Q: Two chains are modelled together here. The target is a DUF309 domain-containing protein from the Rhizobium/Agrobacterium group, and the binder is a 92-residue minibinder.
Target: MPVDATIGSEEFLWGEDLFNHGYYWEAHEAWEGIWHISDKGSEIRAVLKGLILLSAAGVKIREGKRAAAMRHAGRAAGLFRNLADGQRHHFERALDIRLDMLAERAETTAAAPPALLGASRGRPEPVFEFILGSELAPPFT
Starting binder: MPSEEDEEDREFDRLRTLMREIVPIVKSTTDADAARELKASFQRLRREQQAKNGPPWLQPLFSLISRYMDRRLKSLSEQEVEQQRGGARGGR

Co-folded model of the target and the binder:
Amino acid sequence: MPVDATIGSEEFLWGEDLFNHGYYWEAHEAWEGIWHISDKGSEIRAVLKGLILLSAAGVKIREGKRAAAMRHAGRAAGLFRNLADGQRHHFERALDIRLDMLAERAETTAAAPPALLGASRGRPEPVFEFILGSELAPPFT
Amino acid sequence: MPSEEDEEDREFDRLRTLMREIVPIVKSTTDADAARELKASFQRLRREQQAKNGPPWLQPLFSLISRYMDRRLKSLSEQEVEQQRGGARGGR
Repeated sequence: MPVDATIGSEEFLWGEDLFNHGYYWEAHEAWEGIWHISDKGSEIRAVLKGLILLSAAGVKIREGKRAAAMRHAGRAAGLFRNLADGQRHHFERALDIRLDMLAERAETTAAAPPALLGASRGRPEPVFEFILGSELAPPFT
Repeated sequence: MPSEEDEEDREFDRLRTLMREIVPIVKSTTDADAARELKASFQRLRREQQAKNGPPWLQPLFSLISRYMDRRLKSLSEQEVEQQRGGARGGR
């Protein structure tokens, strides 16, 4: 599947909405579905894996599991930093964040997570201080 | 009597489960009219929960599901127009 068709797909955008609202387990599942059918070795597969790991880090932060959160965030950051330049701008437009910034914020949040007022009740409280994708922007051509 | 917090946890779990059930149904829907009916039914459920003074954190969940349904409806409407263009010559 072409990169633009994947990053604009219903399931990819659903993963972004879920992630932005703290539904990290659900975001993981949505992106994993796309990841399973993506071409082995492709840049989209690497980006999806990074997003899946970022979601897993969010889950571990919510559970108070610092070491696991840092491992997942570090793996995600590595994937985002090592992405080849050829399609980097496409992903940064789709996610509305530079990949090196995404990598840095993943690592810093996992290492120093925020205080979570609702964490013991399992509520979907966002732990990252950034938003993926355009929240309300109309489609542009 | 169970605490208000325990009841909110059970309501959240039920709605989270509902989200996991609704999204596959919407995703599998291939008819735009059927998708509009699903959205209408979901909006009725949303209004019923609001009338019960449900927890305010439920509104972001309902909004997420509504966004997904709107994207699905847009996709199905575009497919419907494409099929009508391809099939209109033979459909008389």
Where do they meet?

A: Binder helices 1 and 3 do the work. The target offers a helical surface that mixes acids (Glu10, Asp17, Glu26) with greasy or aromatic residues (Leu13, Trp14, Leu18, Tyr23), bordered by a loop running from Ala119 to Glu125. Binder Met19, Val23, Leu64 and Tyr68 gather around target Trp14, while binder Arg16, Arg20, Arg67, Arg71 and Arg72 pair with the acids. Binder Glu5 and Glu8 reach loop arginines 121 and 123, and binder Phe12 lies against target Tyr23 and Pro124. Structures and outcomes alike are computed, not measured, so real binding remains unknown.

Q: The first candidate carries Asp9→Glu/Tyr68→Phe. In the parent sequence, Asp9 on helix 1 only grazes target Arg121, and Tyr68 on helix 3 lies against target Glu10 and Trp14. True or false: the pair is predicted to strengthen binding.

A: False; predicted binding is essentially unchanged, and the parent sequence stays. Glu9 now rests on target Ser120, and Phe68 keeps Trp14 but loses Glu10. Both substitutions preserve the basic character of their side chains, acidic and aromatic, which probably explains the small effect.

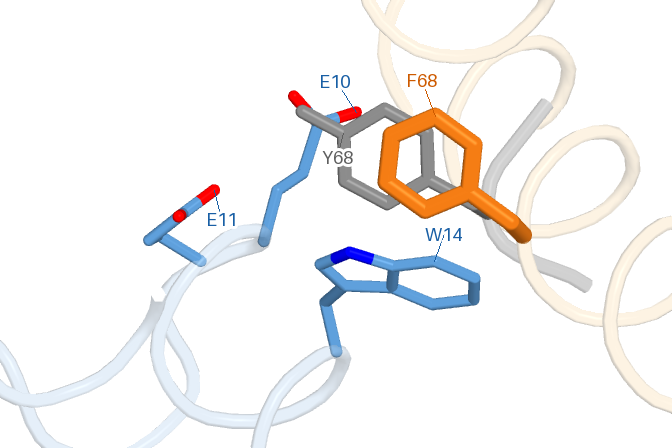
Tyr68→Phe beside target Glu10, Glu11 and Trp14, with the old side chain gray, the new one orange and the target blue. Here and below, any dashes link polar atoms that lie close in one sampled model; the discussion ignores those that don't recur across predictions.

Q: If we introduced Tyr68→Phe alone, removing only the hydroxyl from that ring beside target Glu10 and Trp14, should we expect the binder to improve?

A: No, the prediction shows no meaningful change, and the parent sequence stands. Phe68 still packs against Trp14, though not Glu10. The ring seems to matter more here than the hydroxyl.

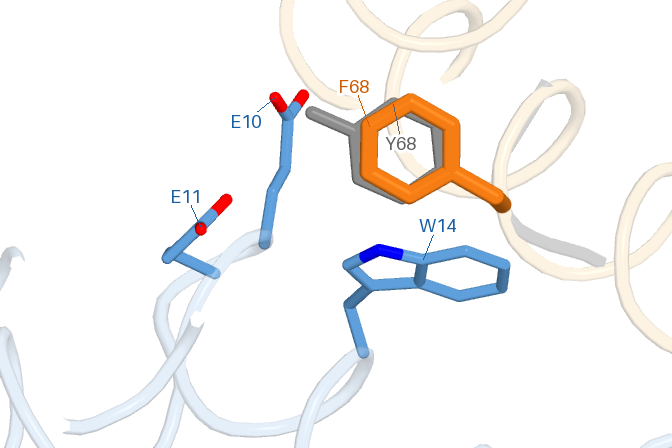
Tyr68→Phe on its own, near target Glu10, Glu11 and Trp14.

Q: Next is Glu8→Asp/Arg16→His/Leu61→Gln. On helix 1, Glu8 forms a salt bridge with target Arg123 and Arg16 forms one with target Glu26; Leu61, on helix 3, lightly touches target Tyr23. Explain whether this variant is predicted to gain or lose affinity.

A: Neither; computed affinity is conserved, and the parent sequence is kept. Asp8 makes only slight contact with Arg121 and Arg123, His16 hydrogen-bonds to Glu26, and Gln61 still brushes Tyr23. His16 retains a polar link to the acid, which may soften the loss of arginine's charge, but three substitutions together cannot be separated.

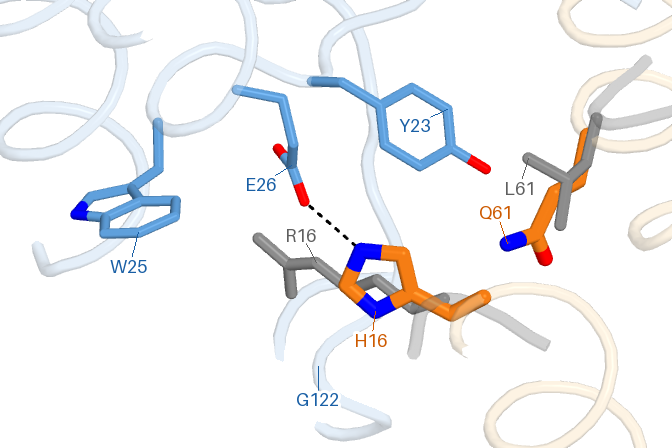
Arg16→His and Leu61→Gln near target Tyr23, Trp25, Glu26 and Gly122.

Q: Arg72 sits on helix 3, packed against target Glu10 and salt-bridged to it. True or false: Arg72→Glu is predicted to strengthen binding.

A: False; predicted binding gets far weaker, and the parent sequence remains. The model no longer settles on a trustworthy placement, so there are no new contacts to interpret. The likely reason is charge: an acid now faces an acid where a salt bridge had been.

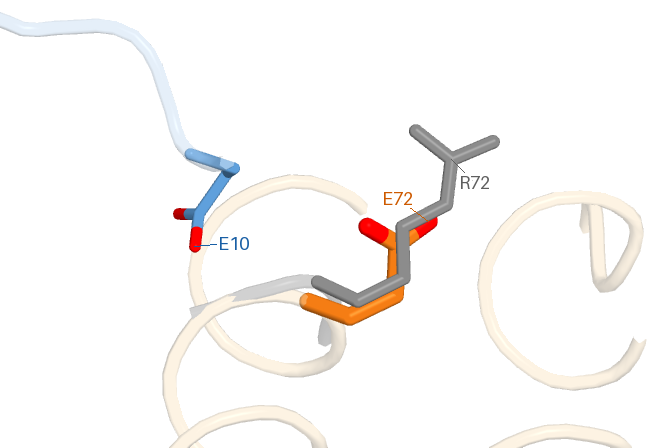
Arg72→Glu beside target Glu10.

Q: If we introduced Ile65→Leu, a same-sized swap on helix 3 where the isoleucine just grazes target Trp14, should we expect the binder to improve?

A: Yes, a large improvement is predicted, and Leu65 is carried forward into the parent sequence. Leu65 itself touches Trp14 as lightly as before. Elsewhere, the Arg16 side chain gains a hydrogen bond to the backbone of target Gly122, and binder Ser63 and Arg67 reach target Phe140. The direct contacts of residue 65 don't explain so large a gain.

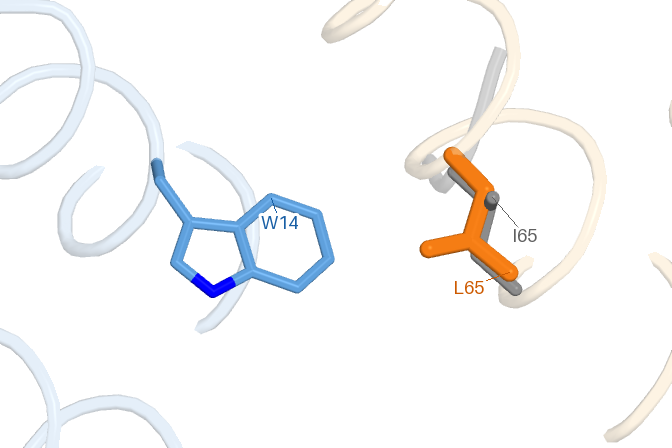
Ile65→Leu near target Trp14.

Q: Onto that parent sequence goes Pro24→Gln/Tyr68→Phe. Pro24, on helix 1, has no steady target contact; Tyr68 packs against target Glu10 and Trp14. Explain whether this variant is predicted to gain or lose affinity.

A: It gains affinity in the prediction, and both substitutions are carried forward. Gln24 still contacts nothing on the target, and Phe68 keeps both neighbours. Binder Asp9 now packs on Ser120, and its side chain hydrogen-bonds to the backbones of Arg121 and Gly122, while the contacts with Phe140 disappear. The gain belongs to the pair; the contacts don't show which member matters.

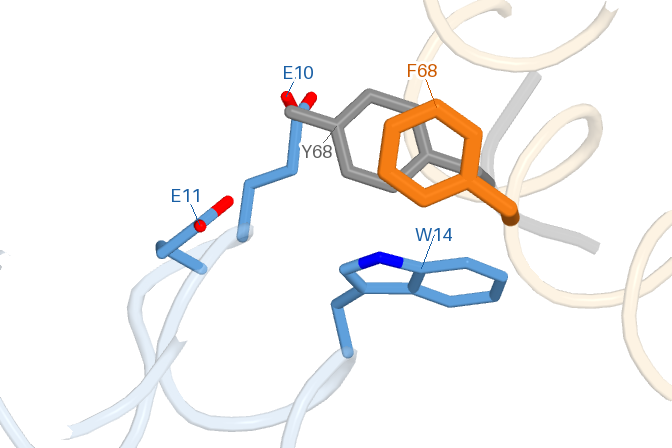
Tyr68→Phe near target Glu10, Glu11 and Trp14, in the candidate that also carries Pro24→Gln.

Q: Now Glu8→Gln/Phe12→Ala, both on helix 1. Glu8 packs on target Ser120 and salt-bridges Arg123; Phe12 packs against Gly122, Arg123 and Pro124. True or false: the pair is predicted to strengthen binding.

A: False; predicted binding gets weaker, and the parent sequence is unchanged. Gln8 has no steady contact, and Ala12 reaches only Gly122. One substitution removes a charge and the other a large ring, so both plausibly contribute, but their shares are unknown.

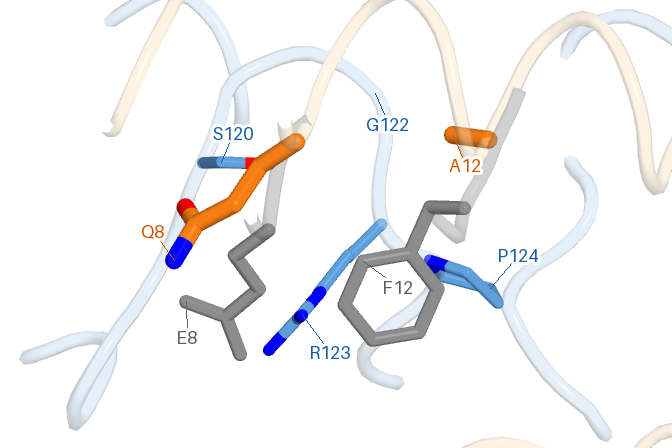
Glu8→Gln and Phe12→Ala near target Ser120, Gly122, Arg123 and Pro124.

Q: If we introduced Asp33→Ala/Pro55→Glu/Gly90→Ala, in helix 2, a loop and helix 3 respectively, all without steady target contact, should we expect the binder to improve?

A: Yes, improvement is predicted, and all three are carried forward. None of the new residues touches the target. Binder Trp57 additionally packs on target Pro124, while Arg20 loses its salt bridge with Glu26. The contacts don't explain the gain, and no single substitution can be credited.

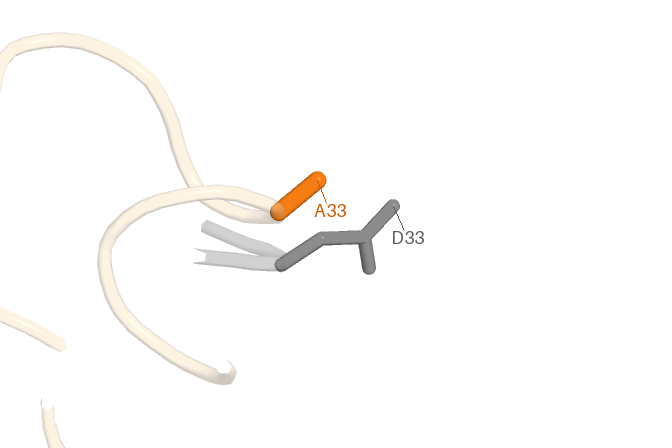
Asp33→Ala, with no target residue close enough to be drawn.

Q: Lys27, near the end of helix 1, forms a salt bridge with target Glu11. Explain whether the Lys27→Tyr variant is predicted to gain or lose affinity.

A: It loses affinity in the prediction, so Lys27 stays in the parent sequence. Tyr27 packs against Glu11 and binder Leu65 now packs on Trp14, but binder Leu64 gives up Leu18. The probable cost is the positive charge that had matched Glu11.

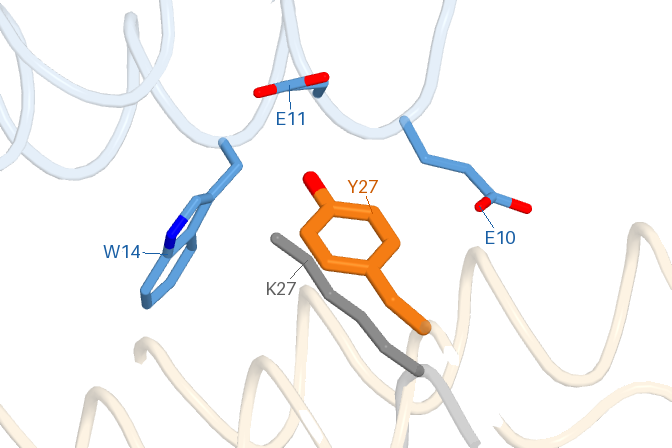
Lys27→Tyr near target Glu10, Glu11 and Trp14.

Q: The same substitution returns in Arg20→His/Lys27→Tyr/Lys39→Met. Arg20 and Lys39 have no steady target contact in the current parent sequence, while Lys27 holds its salt bridge with target Glu11. True or false: the trio is predicted to strengthen binding.

A: False; predicted binding gets weaker, and the parent sequence holds. Tyr27 hardly meets Glu11, while His20 and Met39 contact nothing. Binder Ser75 gains a hydrogen bond to Glu10, but Phe68 no longer packs there. Loss of the Lys27 charge is again a reasonable inference; the other two effects are unresolved.

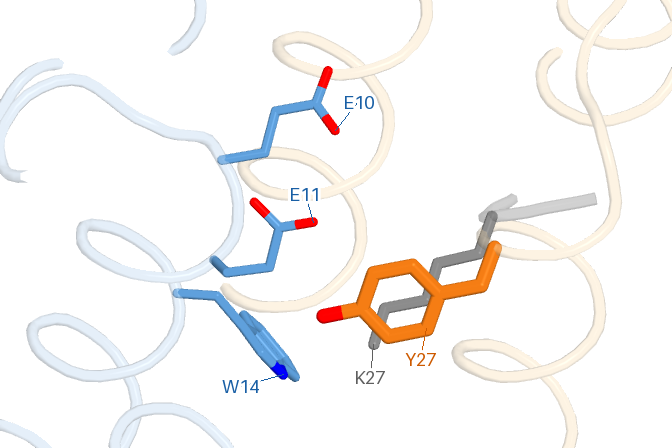
Lys27→Tyr near target Glu10, Glu11 and Trp14, in the candidate with Arg20→His and Lys39→Met.

Q: If we introduced Ser41→Asp/Ser66→Ala/Arg85→Asn, the first on helix 2 and the others on helix 3, all lacking steady target contact, should we expect the binder to improve?

A: No, no meaningful change is predicted, and the parent sequence stays. The three new side chains also leave the target untouched, which fits the flat result.

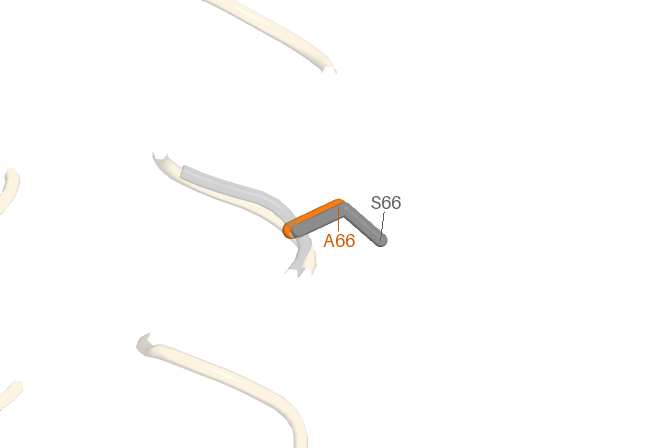
Ser66→Ala, with no target residue close enough to be drawn.

Q: Met1 lies in the loose start of the binder, without steady target contact. Explain whether the Met1→Gly variant is predicted to gain or lose affinity.

A: Neither; computed affinity is conserved, and the parent sequence is retained. Gly1 makes no steady contact either, so the interface has little reason to notice.

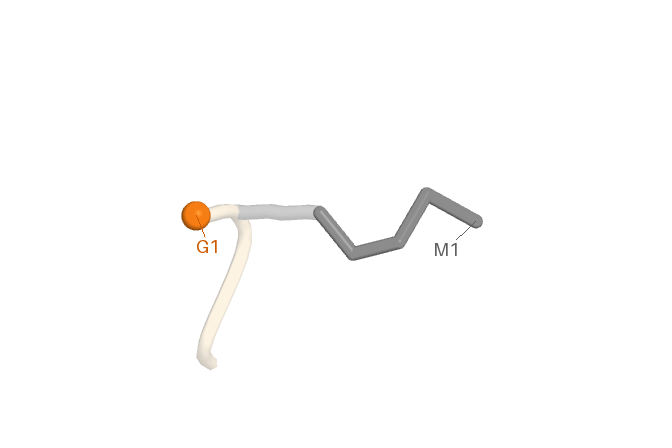
Met1→Gly, with the old binder laid onto the new pose and no target residue close enough to be drawn.

Q: Consider Glu11→Ala/Lys27→Tyr. The binder's own Glu11, on helix 1, has no steady target contact; binder Lys27 salt-bridges the target's Glu11. True or false: the pair is predicted to strengthen binding.

A: False; predicted binding gets weaker, and the parent sequence is kept. Ala11 touches nothing on the target, Tyr27 packs against target Glu11, and binder Ser75 hydrogen-bonds to target Glu10. The decline resembles that of Lys27→Tyr alone, so lost charge at position 27 may suffice to explain it.

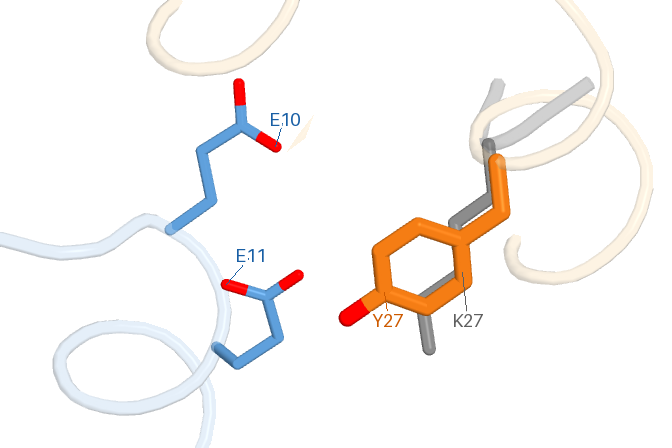
Lys27→Tyr near target Glu10 and Glu11, in the candidate that also carries binder Glu11→Ala.

Q: Arg16 now packs on target Tyr23 and Glu26, salt-bridges Glu26, and hydrogen-bonds through its side chain to the backbone of Gly122. If we introduced Arg16→Met, should we expect the binder to improve?

A: No, a decline is predicted, and Arg16 remains in the parent sequence. Met16 keeps only Tyr23. Binder Arg20 picks up a salt bridge with Glu26 and Asp9 one with Arg123, but Glu8 loses its contacts with Ser120 and Arg123. Methionine, uncharged and nonpolar, probably cannot replace arginine's polar links.

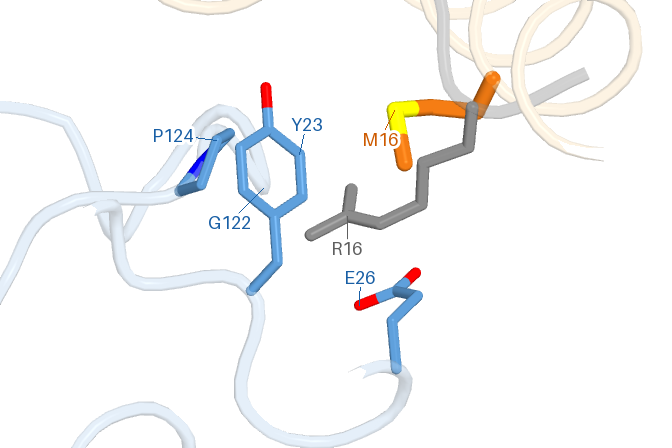
Arg16→Met near target Tyr23, Glu26, Gly122 and Pro124.

Q: Glu5→Gln/Phe68→Gln/Arg72→Glu changes three contact residues. Glu5 packs on target Ala119, Phe68 on Glu10 and Trp14, and Arg72 salt-bridges Glu10. Explain whether this variant is predicted to gain or lose affinity.

A: It loses a great deal of affinity in the prediction, and the parent sequence is untouched. No reliable placement emerges, so new contacts can't be read. Arg72→Glu was similarly damaging alone, so an acid facing Glu10 is a likely contributor; the effects of the two glutamines remain unknown.

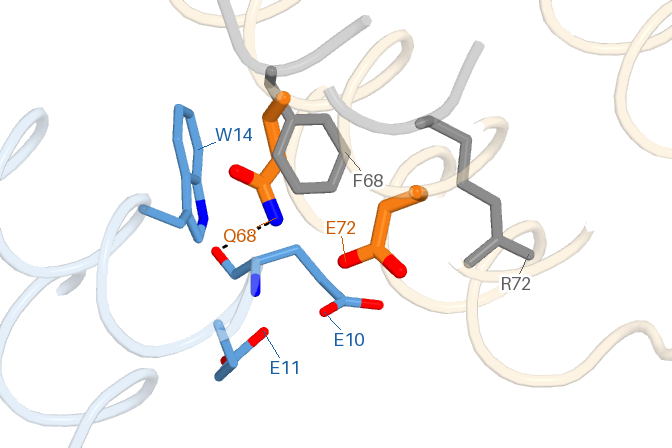
Phe68→Gln and Arg72→Glu near target Glu10, Glu11 and Trp14.

Q: Phe12 packs against target Gly122, Arg123 and Pro124. True or false: Phe12→Met, nonpolar but without a ring, is predicted to strengthen binding.

A: False; predicted binding gets far weaker, and Phe12 stays in the parent sequence. Met12 only skims Arg121 and Gly122, and binder Glu5 and Asp9 lose loop contacts too. An aromatic ring seems to suit this spot better than a flexible chain.

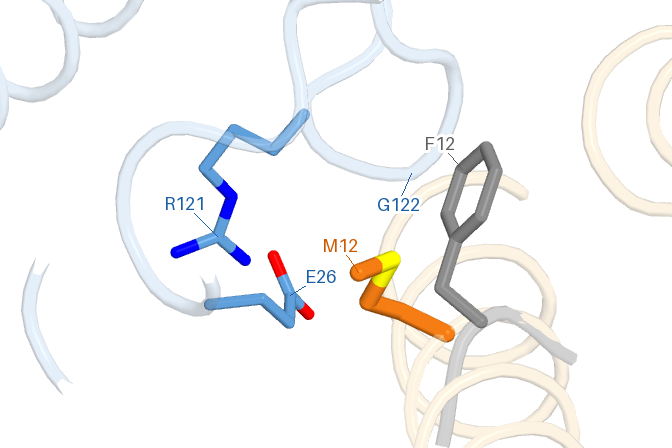
Phe12→Met near target Glu26, Arg121 and Gly122, with the old binder laid onto the new pose.

Q: If we introduced Lys27→Tyr/Pro60→Thr, should we expect the binder to improve? Lys27 salt-bridges target Glu11, and Pro60, on helix 3, lightly touches His21 and Pro139.

A: No, expect a steep decline by this prediction; the parent sequence stays. Tyr27 packs on Glu11 and Thr60 on His21, yet binder Glu5, Glu8 and Asp9 lose loop contacts. The drop is larger than for Lys27→Tyr alone, suggesting that Pro60→Thr adds harm, though the contacts don't show how.

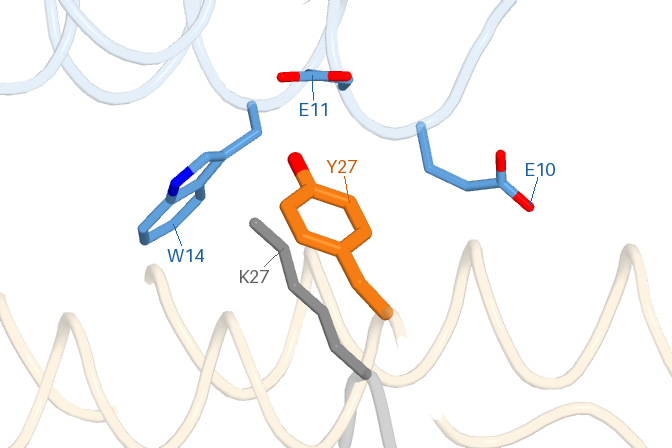
Lys27→Tyr near target Glu10, Glu11 and Trp14, in the candidate that also carries Pro60→Thr.

Q: Phe12→Arg/Met19→Leu/Ser77→Glu joins two contact positions to one without steady contact. Phe12 packs on Gly122, Arg123 and Pro124; Met19 packs on Trp14, Leu18, Tyr23 and Glu26. Explain whether this variant is predicted to gain or lose affinity.

A: It loses a great deal of affinity in the prediction, and the parent sequence holds. The binder shifts on the target. Arg12 keeps only a backbone-to-backbone hydrogen bond with Gly122, Leu19 loses Leu18, and Glu77 touches nothing. Placing a positive charge near target Arg123 in place of a ring is a plausible problem, but the three effects can't be separated.

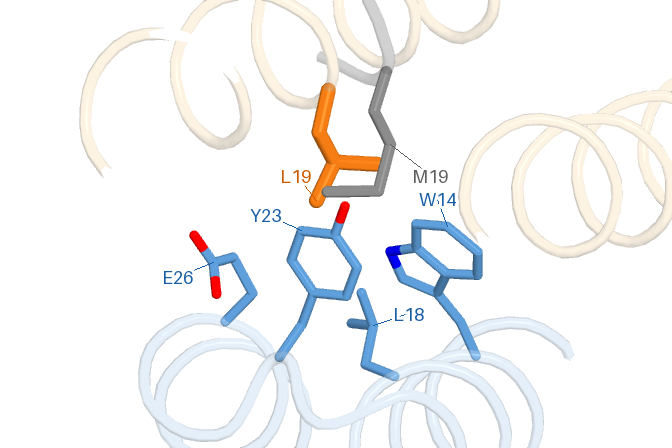
Met19→Leu near target Trp14, Leu18, Tyr23 and Glu26.

Q: Which sequence is the overall best?

A: It is the parent sequence that took on Ile65→Leu, then Pro24→Gln/Tyr68→Phe, then Asp33→Ala/Pro55→Glu/Gly90→Ala. It is predicted to bind far better than the starting binder.
Best binder: MPSEEDEEDREFDRLRTLMREIVQIVKSTTDAAAARELKASFQRLRREQQAKNGEPWLQPLFSLLSRFMDRRLKSLSEQEVEQQRGGARAGR

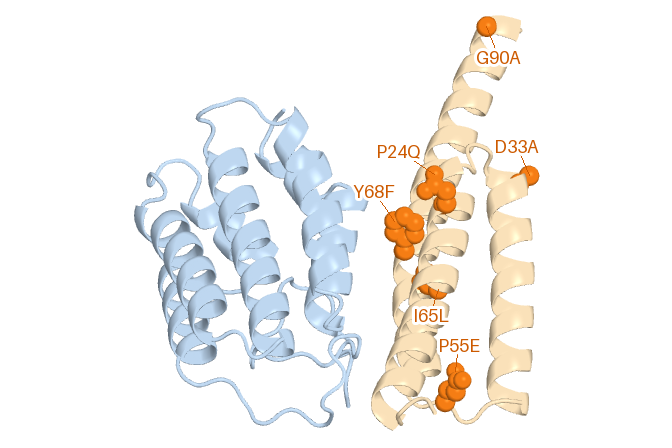
The whole complex, target pale blue and binder pale orange, with side chains that differ from the start shown as orange spheres.

Q: What does this target want from a binder?

A: The predictions favor positive side chains facing its acids. Arg72 should stay positive opposite Glu10, where glutamate is severely penalized, and Lys27 should stay opposite Glu11, where tyrosine costs binding. Arg16 serves Glu26 and Gly122; methionine is a poor substitute, while histidine was tolerated only in a mixed change to the starting binder.

Position 12 favors phenylalanine against the 122–124 loop. Methionine alone does great damage, and alanine and arginine also accompany declines, though in combinations. Position 68 accepts tyrosine or phenylalanine beside Trp14, and position 65 favors leucine over isoleucine for reasons the contacts leave open.

Leu64, Val23, Trp57, Arg67 and Arg71 also line the modelled interface, but no substitution tests them. Glu8 and Met19 change only in company, so their individual worth is uncertain. Away from the interface, many changes look neutral, yet one group of three helps, so distance from the target doesn't guarantee silence. Above all, avoid putting acids against the target's acids or giving up the ring at position 12.